The starting design was a 93-residue helical minibinder that laid its first two helices against a cytochrome c5 family protein from Marinomonas. All structures and binding outcomes described here came from computation, not from experiments.

Target sequence: MHSQAANADAPHNNQSTKPYKGRAVEQIYNTYCIACHMSGVAGAPRFGHAEDWQPHVDKGIEVLLEHVITGFKAMPPRGICSDCSDEELLHTIHYMIDQSQ

Starting design: SAELERLRRIIMNSFLKQLEKFPKWLKEAGSDEEAAARLARELAEAGVEILDGKLQREVLRRIKKRAKKVKNPVEKKFYEAFLEIMEEAIAAQ

Along the binder's first helix, Ile10, Ile11, Phe15 and Lys17 rested on a helical stretch of the target, Asn30 to Ala35, while Ser14 and Gln18 hydrogen-bonded to its backbone. Farther along, binder Lys21, Phe22 and Trp25 met the target loop from Ala74 to Ile80. On the second helix, Glu42 bonded to the backbone of target Ala42, with Leu39, Leu43 and Ile50 adding nonpolar contacts. Each mutant was built from and compared with the best design at that point, called the parent.

## Ile11Leu and Phe22Leu

Together, Ile11Leu and Phe22Leu in the first helix were predicted to improve binding. Leu11 kept the contact with target Ile34 and also reached Met38, while Leu22 sat on target Pro76 as the phenylalanine had. Binder Ser14 lost its packing against target Thr31. Wider coverage of the hydrophobic surface may have helped, but neither substitution was tested alone. This mutant became the parent.

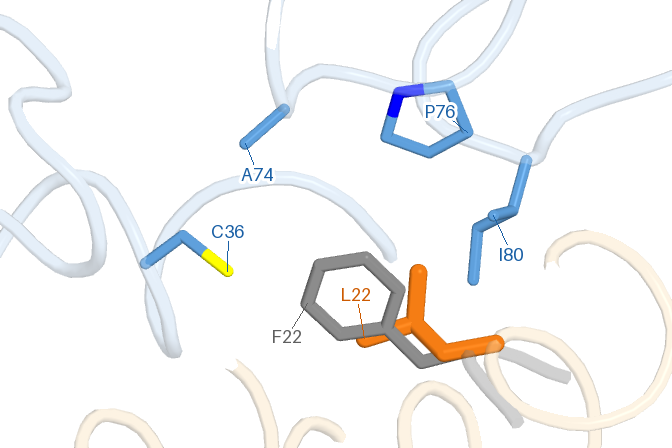
Phe22Leu, with the old side chain in gray, the new one in orange, and target Cys36, Ala74, Pro76 and Ile80 in blue. Dashes in these pictures mark polar contacts in a single prediction; the text follows the consensus of the predictions, so the two can differ.

## Gln18Lys, Glu42Leu and Leu43Phe

Combining Gln18Lys, Glu42Leu and Leu43Phe was predicted to weaken binding severely. In the parent, Gln18 and Glu42 bonded to the backbone of target Tyr32 and Ala42, and Leu43 grazed target Ala35, Cys36 and Val41. The mutant had no reliable bound structure, so its contacts were unknown. A leucine side chain cannot replace glutamate's hydrogen bond, which was one plausible cost among the three changes.

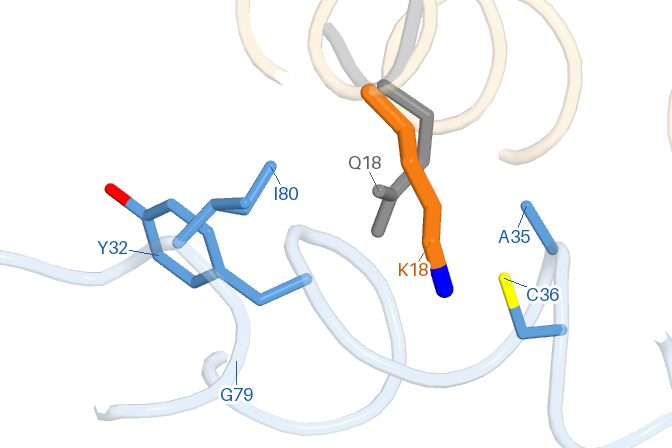
Gln18Lys overlaid on the parent's pose, beside target Tyr32, Ala35, Cys36, Gly79 and Ile80.

## Ser14His

On its own, Ser14His was predicted to impair binding greatly. The small hydroxyl of Ser14 had bonded to the backbone of target Thr31, and with histidine there the binder could not be placed with confidence. Serine reaches a backbone only at close range, so the imidazole ring probably needed more room than the two helices left between them.

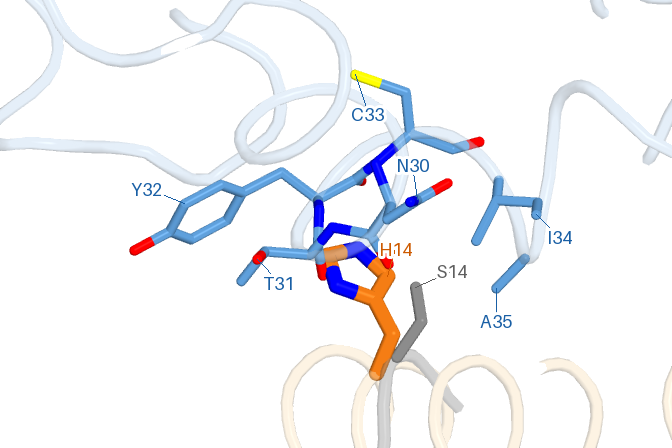
Ser14His overlaid on the parent's pose, facing target Asn30 through Ala35.

## Gln18His and Leu43Phe

The mutant carrying Gln18His and Leu43Phe was predicted to weaken binding. His18 preserved both the backbone bond to target Tyr32 and the contact with Ile80. On the second helix, Phe43 pressed against target Cys36 and Val41, which leucine had only brushed. These contacts did not explain the decline, and the parent was kept.

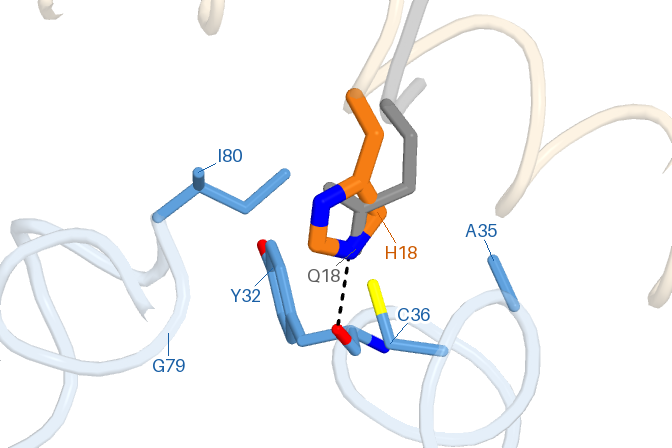
Gln18His near target Tyr32, Ala35, Cys36, Gly79 and Ile80.

## Leu43Val and Ala46Arg

Two second-helix substitutions, Leu43Val and Ala46Arg, were predicted to impair binding sharply. Both original residues had lightly touched target Ala35 and Val41, with Ala46 also close to target Ser39. No dependable complex emerged for the mutant. A long, charged arginine may have been hard to accommodate where alanine had sat, though its effect was not isolated.

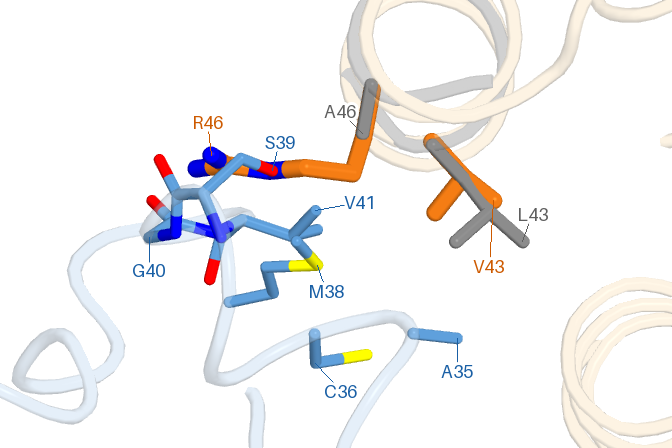
Leu43Val and Ala46Arg overlaid on the parent's pose, with target Ala35, Cys36 and Met38 through Val41.

## Leu11Lys, Lys17Glu and Glu42Arg

Leu11Lys, Lys17Glu and Glu42Arg were together predicted to weaken binding by a wide margin. The binder's position became uncertain, leaving only the parent's contacts as clues. Lys11 put a charge where leucine had covered target Ile34 and Met38, and Glu17 reversed the charge beside target Thr31 and Tyr32. Arg42 offered hydrogen-bond donors where glutamate had presumably accepted a bond from the target backbone. Any of these could have contributed.

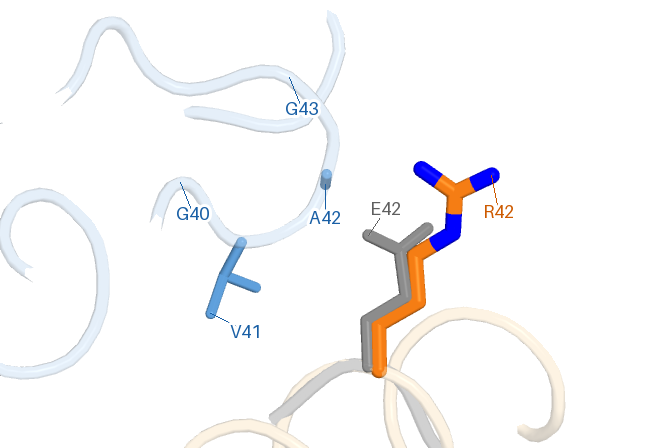
Glu42Arg overlaid on the parent's pose, next to target Gly40, Val41, Ala42 and Gly43.

## Glu42Ile

The single substitution Glu42Ile was predicted to impair binding severely. Glutamate had both leaned on target Ala42 and bonded to its backbone, whereas the mutant gave no trustworthy binding arrangement. Loops often expose backbone groups that need a polar partner, and isoleucine cannot serve as one. The result suggested that this bond was an important anchor for the second helix.

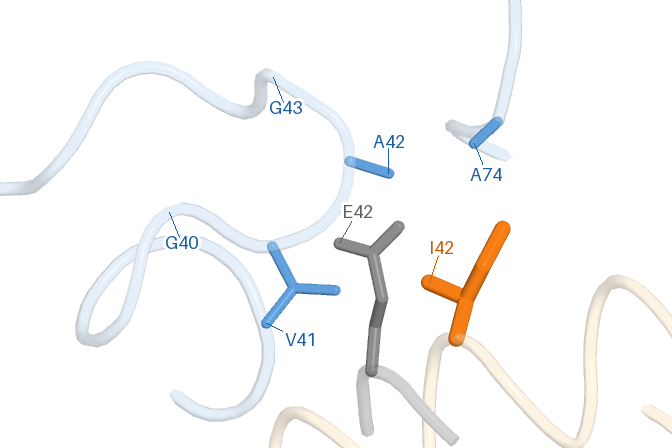
Glu42Ile with target Gly40, Val41, Ala42, Gly43 and Ala74.

## Leu43Val

Tested alone, Leu43Val was predicted to weaken binding. Leucine had skimmed target Ala35, Cys36 and Val41, but the shorter valine retained only a faint contact with Val41. Lost reach, or valine's lower preference for helices, could account for this. The penalty was smaller than when Ala46Arg came with it, implying that the arginine had added harm of its own.

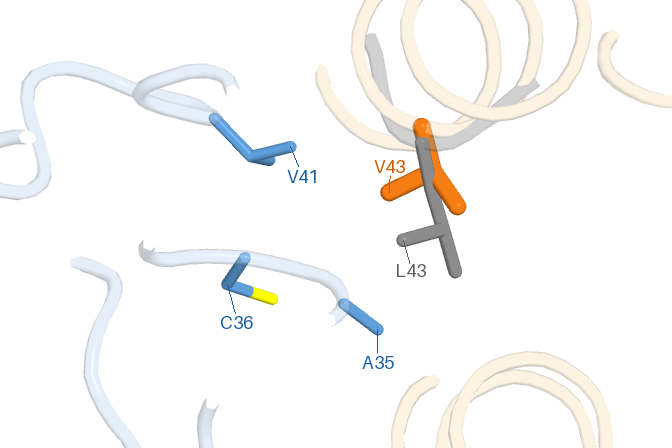
Leu43Val opposite target Ala35, Cys36 and Val41.

## Ile10Ser, Gln18Leu and Glu42Gln

A mutant combining Ile10Ser, Gln18Leu and Glu42Gln was predicted to impair binding. Ser10 scarcely reached target Asn30, on which isoleucine had rested. Leu18 stayed against target Ile80 but gave up the backbone bond to Tyr32. Gln42 maintained both the bond and the packing at target Ala42, so the visible losses lay in the first helix, although removing glutamate's charge might also have mattered.

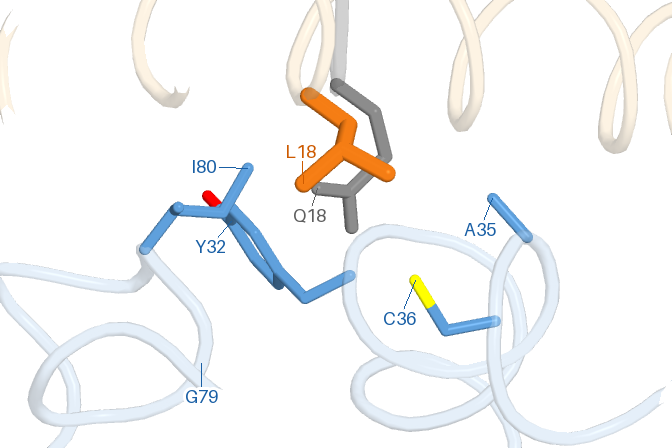
Gln18Leu among target Tyr32, Ala35, Cys36, Gly79 and Ile80.

## Gln18Phe, Trp25Tyr and Leu55Gly

Introducing Gln18Phe, Trp25Tyr and Leu55Gly was predicted to weaken binding. Phe18 traded the bond to target Tyr32 for added contacts with Cys36 and Pro76. Tryptophan's broad ring had covered target Ala74 through Pro77, while Tyr25 settled on Ile80 alone. Binder position 55 had no lasting target contact in either design, but glycine could have loosened the third helix. The three effects could not be separated.

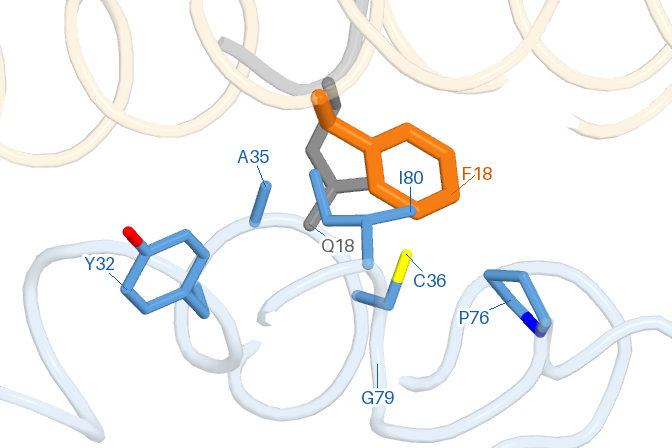
Gln18Phe with target Tyr32, Ala35, Cys36, Pro76, Gly79 and Ile80.

## Leu11Phe

Leu11Phe was predicted to strengthen binding greatly. The aromatic ring held leucine's contacts with target Ile34 and Met38 and added Ala35. Elsewhere, binder Leu7 came to rest on target Met38 and Gln18 gained a backbone bond to target Gly79, while Lys17 slipped off target Tyr32. In this parent, the ring seemed to suit the nonpolar patch better than leucine, though the surrounding shifts may have contributed too. The mutant was carried forward as the parent.

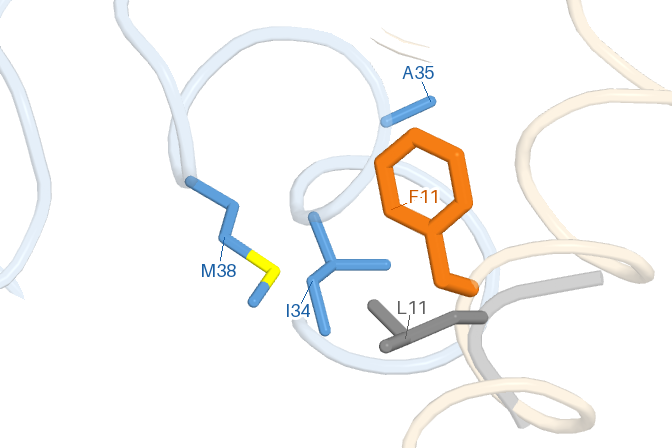
Leu11Phe against target Ile34, Ala35 and Met38.

## Phe15Met, Lys17Leu and Gln18Asn

Three first-helix substitutions, Phe15Met, Lys17Leu and Gln18Asn, were predicted to improve binding. Where lysine had touched target Thr31, Leu17 lay against Tyr32 and Ile80, natural partners for a hydrophobic side chain. The shorter Asn18 kept the bond to target Tyr32 and the Ile80 contact but lost the bond to Gly79. Met15 made less contact with target Ala35 than phenylalanine had, and binder Leu43 shifted from target Val41 to Ala35. No one change could take the credit, and all three passed into the new parent.

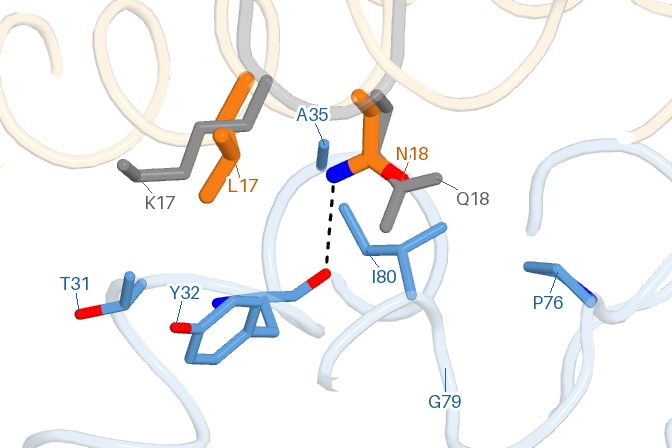
Lys17Leu and Gln18Asn beside target Thr31, Tyr32, Ala35, Pro76, Gly79 and Ile80.

## Ser14Val

Ser14Val was predicted to weaken binding drastically. By now, Ser14 bonded to the backbone of both Thr31 and Ala35 on the target, and the valine mutant yielded no reliable placement. Valine is branched and has no hydroxyl. Taken with the histidine result, this suggested a tight site that depended on serine's small size, its hydrogen bonding, or both.

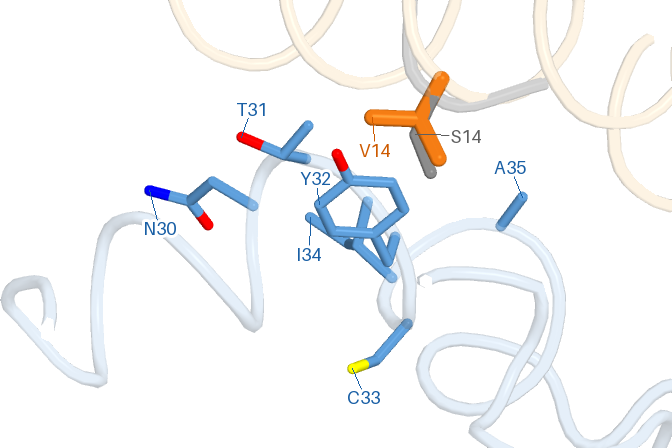
Ser14Val alongside target Asn30 through Ala35.

## Met15Leu

With Met15Leu, predicted binding was essentially unchanged. Both side chains only grazed target Ala35, and binder Leu43 moved back from target Ala35 to Val41. Such a light contact apparently tolerated either of these similarly sized nonpolar residues. The parent kept Met15.

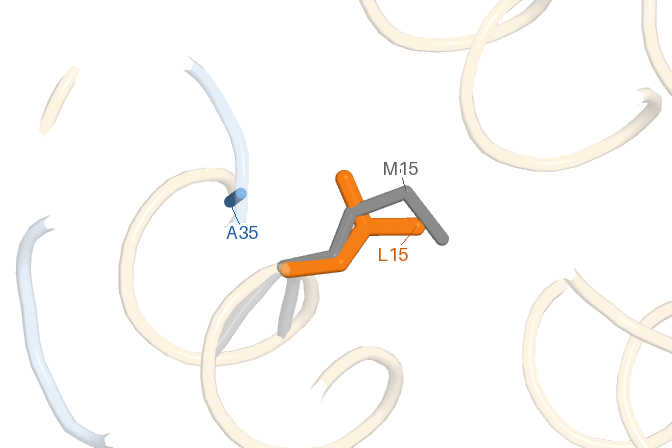
Met15Leu near target Ala35.

## Ile50Met

On the second helix, Ile50Met was predicted to leave binding about the same. Methionine lay against target Met38 just as isoleucine had, suggesting that either hydrophobic shape could serve there. Ile50 was retained.

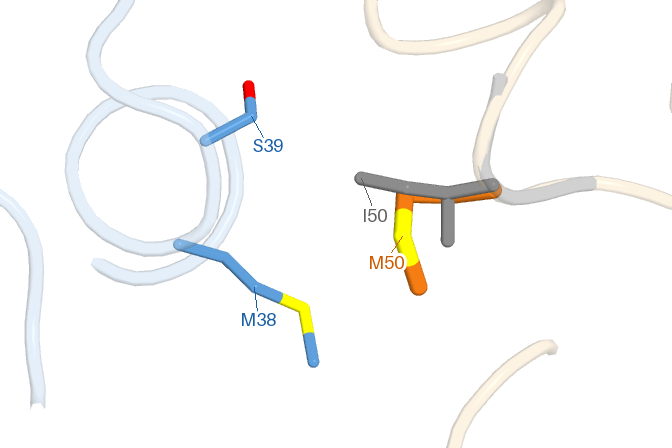
Ile50Met next to target Met38 and Ser39.

## Phe11Ile

Phe11Ile made little difference to predicted binding. Ile11 held target Ile34 but no longer reached Ala35 or Met38. Binder Leu7 and Ile50 also came off target Met38, and Leu43 left target Ala35 as Ser14 gained packing there. The contacts did not explain why these losses cost so little. Phenylalanine's earlier advantage had been over leucine in a different parent, so side-chain shape or neighboring substitutions may have mattered more than size. Phe11 stayed.

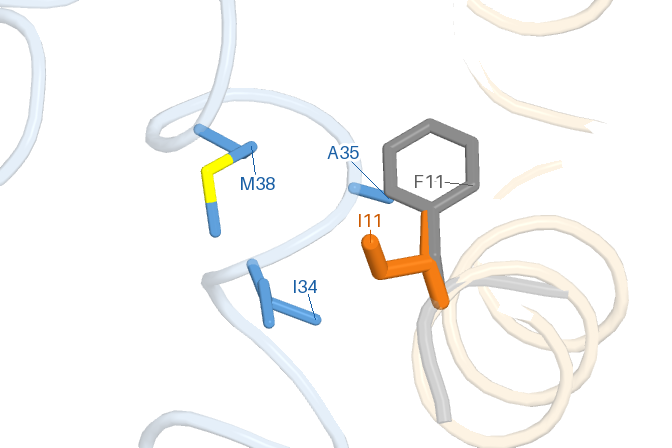
Phe11Ile facing target Ile34, Ala35 and Met38.

## The resulting design

The best design overall carried Ile11Phe, Phe15Met, Lys17Leu, Gln18Asn and Phe22Leu, which together were predicted to strengthen binding greatly over the start. Its interface was modelled with confidence.

Final design: SAELERLRRIFMNSMLLNLEKLPKWLKEAGSDEEAAARLARELAEAGVEILDGKLQREVLRRIKKRAKKVKNPVEKKFYEAFLEIMEEAIAAQ

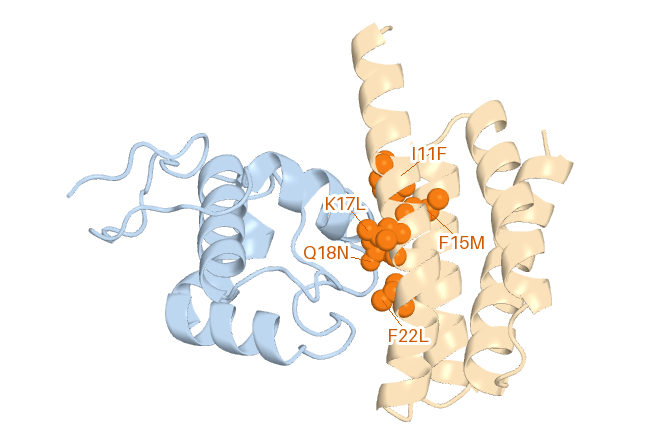
The final complex, with the target in pale blue, the binder in pale orange and side chains that differ from the start as orange spheres.

## What this target wanted

The predictions favored polar side chains bonded to the target's backbone, surrounded by hydrophobic contacts. The clearest preferences were a small serine at binder position 14, facing target Thr31 and Ala35, and glutamate at 42, facing target Ala42. Glutamine preserved the latter bond, but appeared only in a mutant with weaker predicted binding. At position 18, every parent had glutamine or asparagine bonded to target Tyr32, though this site was never varied alone.

Around those bonds, the favored design covered target Ile34, Ala35 and Met38 with nonpolar residues at binder positions 7, 10, 11, 43 and 50. Phenylalanine at 11 did much better than leucine, yet isoleucine matched it in the final background. Leucine was preferred to valine at 43, while 15 and 50 tolerated conservative swaps. Binder Leu17 bridged target Tyr32 and Ile80, and Leu22 and Trp25 met the loop around target Pro76, although their individual contributions remained untested.

The predictions argued most strongly against a bulkier residue at binder position 14, a nonpolar one at 42 and, less directly, arginine at 46.